Scientist: A proline near the start of a helix marks the site on our target, ribosomal protein bS20 from Armatimonadota.

The target is: MPNIKSVVKDVKKSRANRLRNVAAKSAIKTFVKKARTAIDSGDAGVTGPAVLQAISVIDKAVERGIIHKNAGARRKSRLMRRAHRSQSQQ

The starting nanobody is: QVQLVESGGRLVQTGGSLRLSCAASGDTFGIWVVGWFRQAPGKEREFVAAISWSSGNTYYADSVAGRFTISRDNAKNTVALQMNSLKPEDTAIYYCAALVWSRGGELSKYWGQGTQVTVSS

Numbering runs sequentially along each chain, so that proline is target P49. What supports the comparisons?

Colleague: Every structure and outcome is computed, and none has been checked by experiment. Changes are always in the binder, and the residues they contact belong to the target.

Scientist: The first trial makes W32Y, S52T and L107F. W32 in CDR1 rests on T47, G48 and V51, S52 in CDR2 hydrogen-bonds to G45's backbone, and L107 in CDR3 meets M80. Would this hurt the binder's grip?

Colleague: No, predicted binding improves greatly, and all three carry forward. Y32 keeps G48 and V51, T52 keeps the hydrogen bond, and F107 reaches K76 as well as M80. Binder W101 also gains M80, though it stops lying against Q87. Better coverage of the greasy methionine may help, but no single change can take credit.

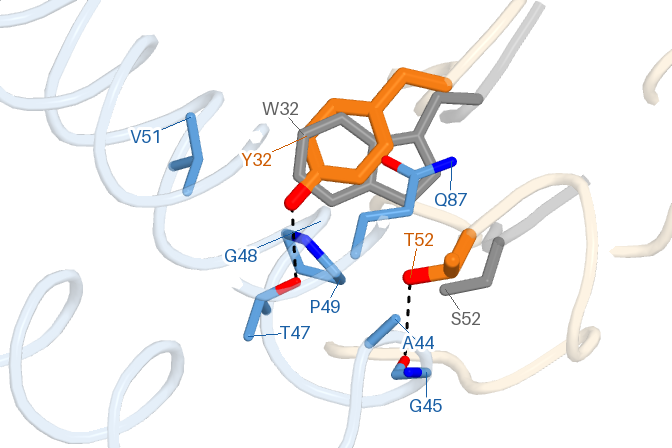
W32Y and S52T near target G45, T47, G48 and V51, with old side chains gray, new ones orange and target residues blue. Dashes in these pictures mark polar contacts in a single prediction; only those that persist from model to model count as bonds in the text.

Scientist: Do A50L and S55T, both in CDR2, compromise binding relative to the best design so far? A50 sits against P49, and S55 grazes G45.

Colleague: Yes, severely, by prediction. No reliable binding arrangement emerges. Leucine may be too large for the space beside the proline.

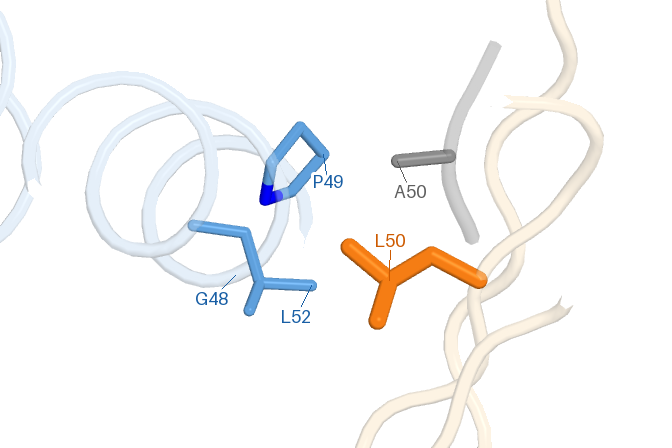
A50L near target G48, P49 and L52.

Scientist: Take Y32T, S55R and Y59G. Y32 covers G48 and V51, S55 grazes G45, and Y59 in CDR2 covers P49 and Q53. Is binding worse or better?

Colleague: Much worse, as modelled, with the binder's placement uncertain. Removing two aromatic rings plausibly strips too much surface from that helix.

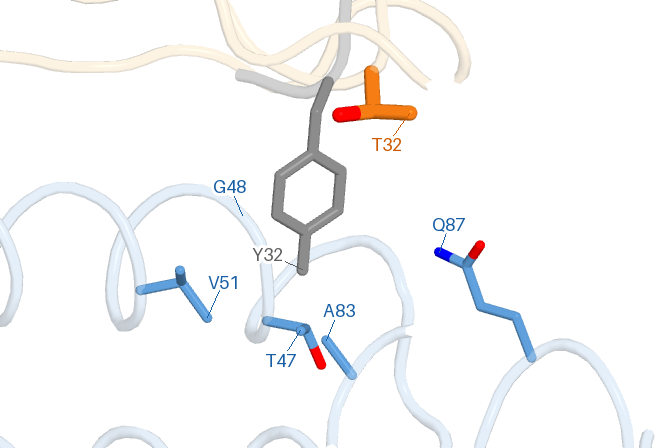
Y32T near target T47, G48 and V51.

Scientist: In CDR3, F107 touches K76 and M80, and K109 forms a salt bridge with D59. Would F107L with K109R loosen the grip?

Colleague: Yes, predicted binding weakens sharply, and no dependable complex forms. Arginine keeps the charge, so its shape or the lost ring could be responsible.

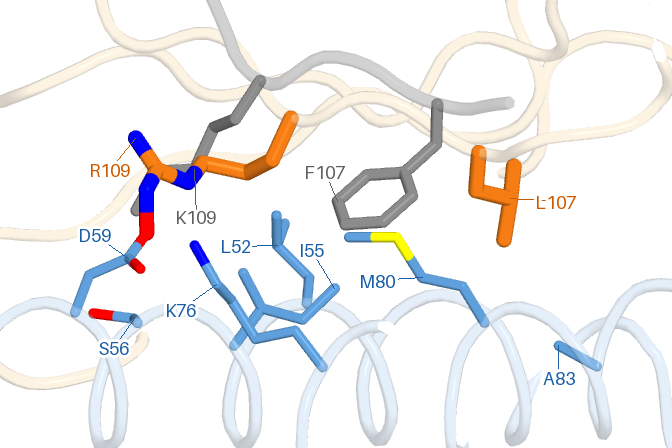
K109R and F107L near target D59, K76 and M80.

Scientist: Do Y32W, W101Y and F107L compromise binding? Y32 and F107 sit as before, while W101 in CDR3 lies against M80, A83 and H84 and hydrogen-bonds to Q87.

Colleague: Yes, the predicted loss is large. W32 adds T47 and A83, but Y101 keeps only H84 and Q87, hydrogen bond included, and L107 loses K76. Thinner coverage around M80 may outweigh the gains.

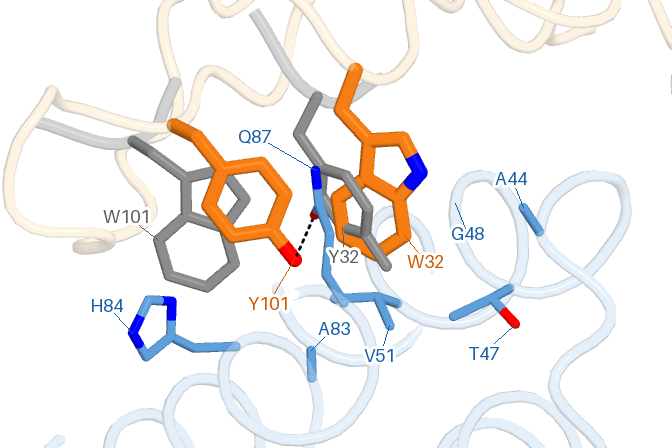
Y32W and W101Y near target T47, V51, A83, H84 and Q87.

Scientist: T52 bonds to G45's backbone, and K109 pairs with D59. Is binding worse or better with T52S and K109L?

Colleague: Worse, by prediction. S52 bonds to A44's backbone instead, and L109 meets I55 but cannot form a salt bridge. Binder W101 also loses M80, and F107 loses K76. The missing charge pair is a likely contributor.

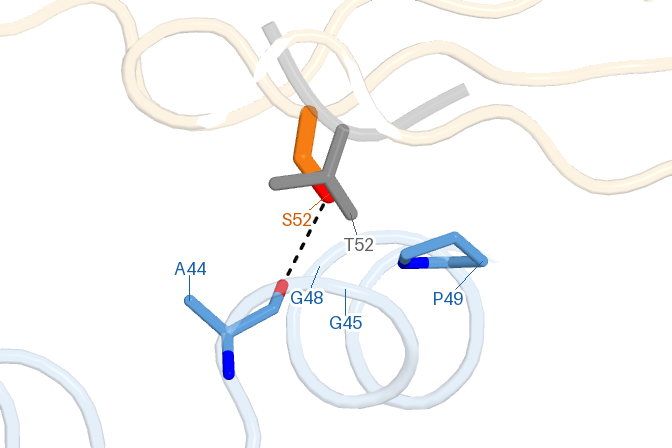
T52S near target A44, G45, G48 and P49.

Scientist: V33 in CDR1 nestles against G48, P49 and L52, and T52 has its bond to G45. Would V33I with T52N hurt the grip?

Colleague: Yes, modelled binding falls steeply, with no trustworthy placement. Isoleucine might crowd a snug spot, though this pair cannot separate the changes.

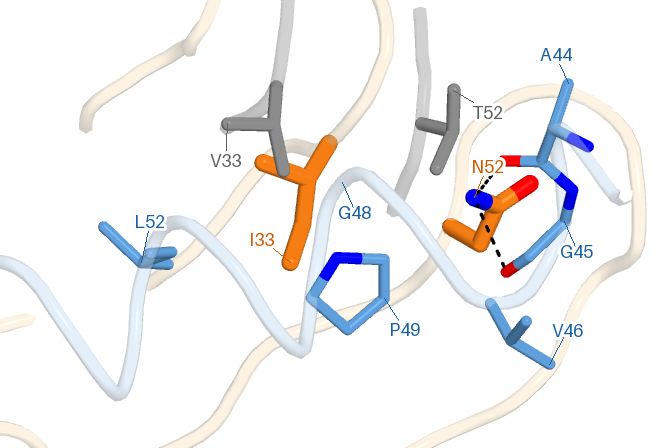
V33I and T52N near target G45, G48, P49 and L52.

Scientist: Do S55G and F107Y compromise binding? S55 skims G45, and F107 touches K76 and M80.

Colleague: No, they are a predicted improvement, and both carry forward. G55 has no lasting contact, and Y107 keeps just M80, so the contacts don't explain the gain.

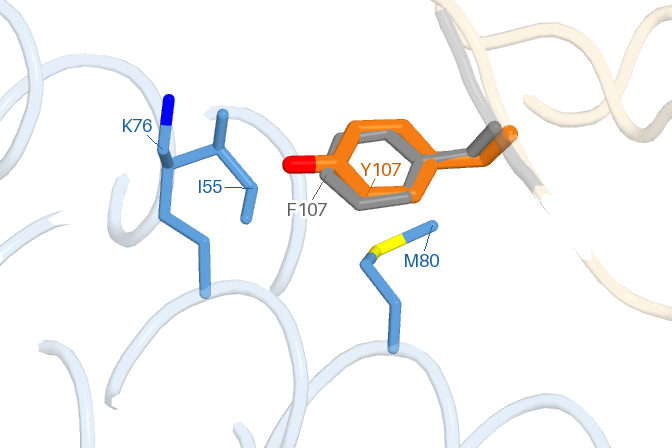
F107Y near target I55, K76 and M80.

Scientist: Consider V33T, Y59K and W101Y. V33 meets G48, P49 and L52, Y59 meets P49 and Q53, and W101 spans M80, A83, H84 and Q87. Worse or better?

Colleague: Far worse in the prediction, with no convincing complex. All three changes add polarity where the binder covers largely nonpolar surface, which may be costly.

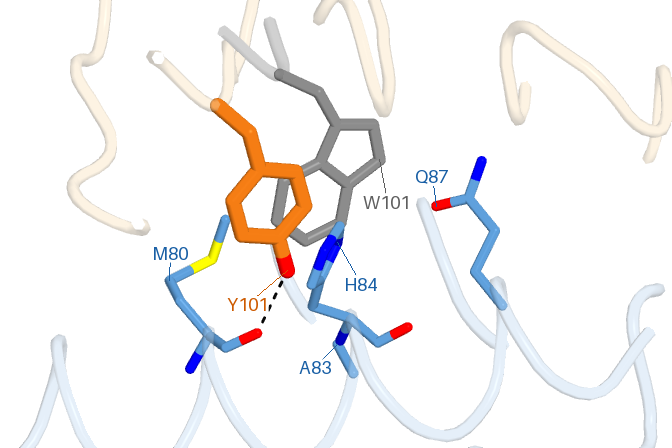
W101Y near target M80, A83, H84 and Q87.

Scientist: Would Y32F, L99F and G105L hurt the grip? Y32 now touches G48, V51 and Q87. In CDR3, L99 sits among V51, L52, I55 and M80, and G105 brushes H84.

Colleague: Yes, predicted binding is much weaker, and the binder moves. F32 meets V8 and V11, F99 meets I4 and V8, and L105 meets R15, A16 and L19. The added bulk may no longer fit between the original helices.

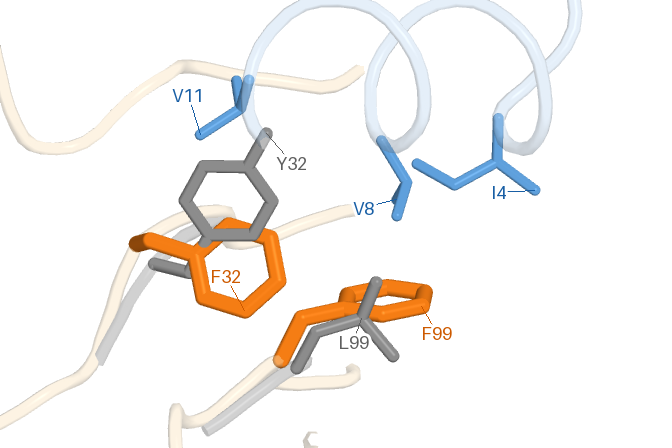
Y32F and L99F near target I4, V8 and V11, with the old binder laid onto the new pose.

Scientist: G35 in CDR1 just reaches L52, A50 meets P49, and Y59 covers P49 and Q53. Do G35N, A50V and Y59N compromise binding?

Colleague: Yes, heavily, as computed, leaving the placement unresolved. Enlarging two tiny residues could obstruct the helix, and asparagine offers the proline no ring.

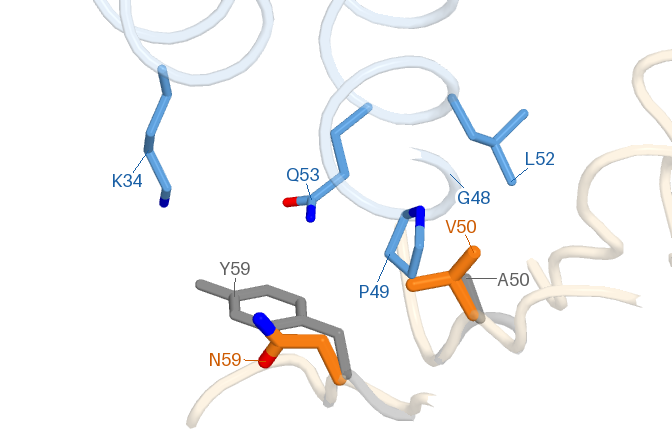
Y59N and A50V near target P49, L52 and Q53, with the variant laid onto the earlier design's pose.

Scientist: Is binding worse or better with T52I, Y59M and K109R? T52 now only skims A44, G45, G48 and P49, Y59 is as before, and K109 bonds to S56 and pairs with D59.

Colleague: Much worse, by prediction, with no credible arrangement. Isoleucine's side chain cannot hydrogen-bond and methionine lacks a flat face, but the cause stays uncertain.

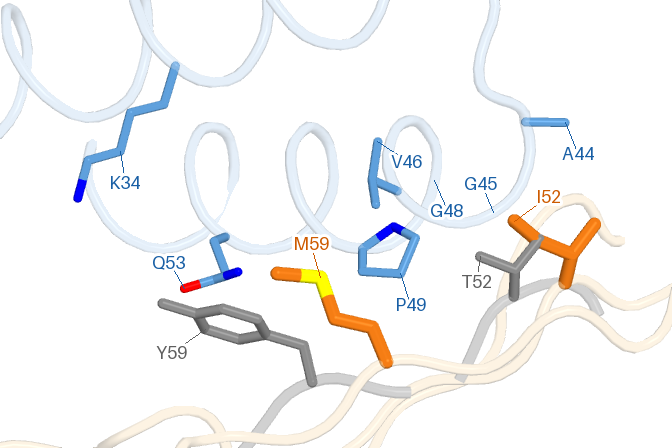
T52I and Y59M near target G45, P49 and Q53.

Scientist: From those same contacts, would T52L with Y59R hurt the grip?

Colleague: Yes, predicted binding weakens. L52 rests against G45, while R59 touches target P49 and A50 but leaves Q53. Arginine may cover the proline less well than a ring does.

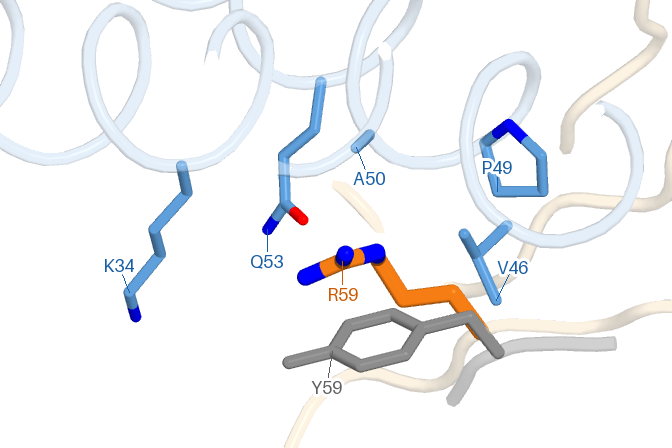
Y59R near target P49, A50 and Q53.

Scientist: Does Y59R with Y107H compromise binding? Y59 covers P49 and Q53, and Y107 meets M80.

Colleague: Yes, greatly, in the prediction. R59 keeps P49 and hydrogen-bonds to Q53, and H107 touches K76 and M80. Binder R45 gains a backbone hydrogen bond with K60, while W101 loses its bond to Q87. The new polar contacts apparently cannot replace two tyrosines.

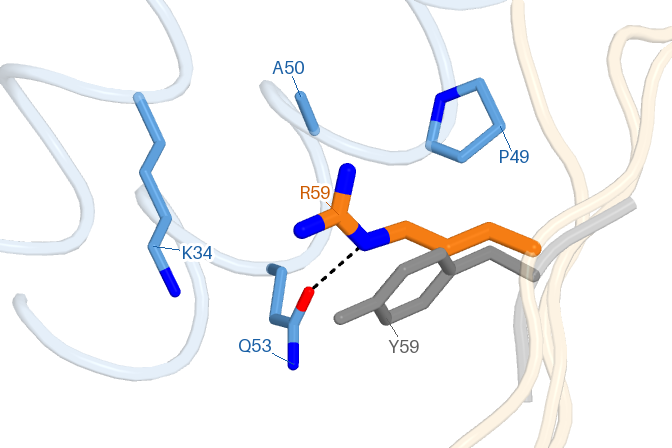
Y59R near target K34, P49, A50 and Q53.

Scientist: T52 skims A44, G45, G48 and P49. W101 spans M80, A83, H84 and Q87, hydrogen-bonding to the last. Worse or better with T52N and W101F?

Colleague: Better, as modelled, and both carry forward. N52 hydrogen-bonds to the backbones of G45 and G48 and rests against G45 and P49. F101 keeps M80, A83 and H84 but drops Q87. Glycines leave their backbone accessible, which probably suits an amide. The earlier loss with T52N may therefore reflect V33I or the different background.

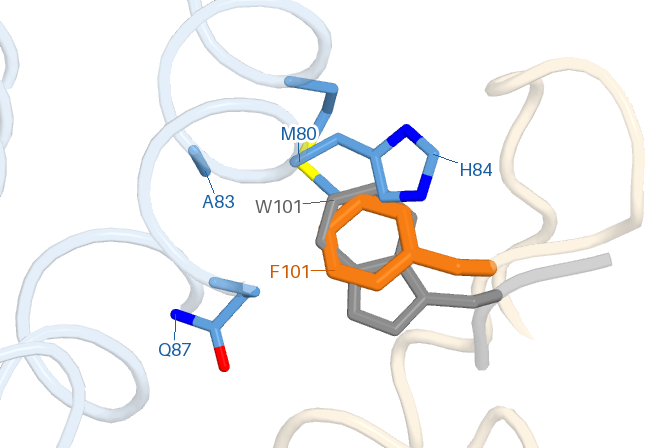
W101F near target M80, A83, H84 and Q87.

Scientist: S54 in CDR2 brushes G45, and Y107 now touches K76 and M80. Would S54G with Y107N hurt the grip?

Colleague: Yes, binding is expected to weaken. Neither new residue holds a steady contact, and asparagine is probably too short and polar to cover M80.

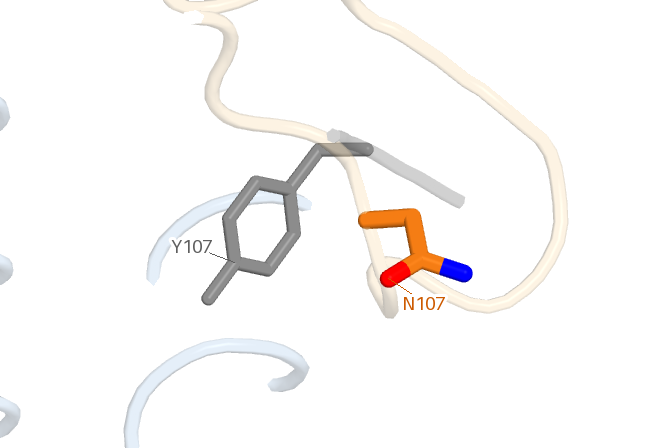
Y107N, with the old binder laid onto the new pose and no target residue close enough to draw.

Scientist: F101 lies against M80, A83 and H84, and Y107 against K76 and M80. Do F101Y and Y107L compromise binding?

Colleague: Yes, predicted binding drops sharply, and the placement becomes unreliable. Every trial with Y101 or a return to L107 loses, though neither change appears alone. Both may disturb the fit around M80.

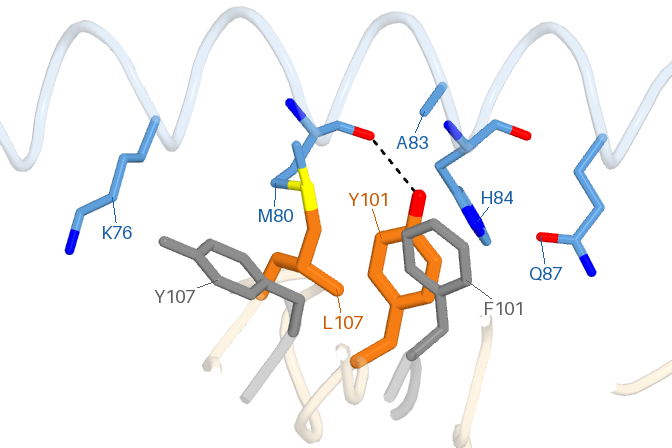
F101Y and Y107L near target K76, M80, A83 and H84.

Scientist: Which design is best overall?

Colleague: The one carrying W32Y, S52N, S55G, W101F and L107Y. Its modelled interface is confident, and predicted binding is far better than at the start.

Its sequence is: QVQLVESGGRLVQTGGSLRLSCAASGDTFGIYVVGWFRQAPGKEREFVAAINWSGGNTYYADSVAGRFTISRDNAKNTVALQMNSLKPEDTAIYYCAALVFSRGGEYSKYWGQGTQVTVSS

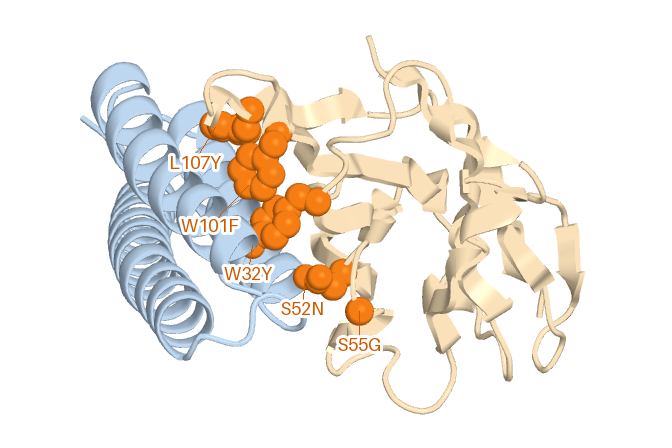
The final complex, target pale blue and binder pale orange, with side chains that differ from the start as orange spheres.

Scientist: What does this target want from a binder?

Colleague: The predictions favor aromatic and aliphatic coverage of two helices, edged with polar contacts. Binder Y32 and L99 bridge target V51 and M80, with Y32 also hydrogen-bonding to T47, while F101 and Y107 flank M80. Around target P49, they favor compact V33 and A50, the ring of Y59, and N52 bonding to the glycine backbones. Framework F37 and F47 cover target L52 and Q53, binder K109 pairs with D59, and binder E44 pairs with K60 and R64.

Since the changes come in groups, the cautions are tentative: avoid extra bulk at binder positions 33, 35, 50 and 99, losing the rings at 32, 59 or 107, tyrosine at 101, and replacing the lysine at 109.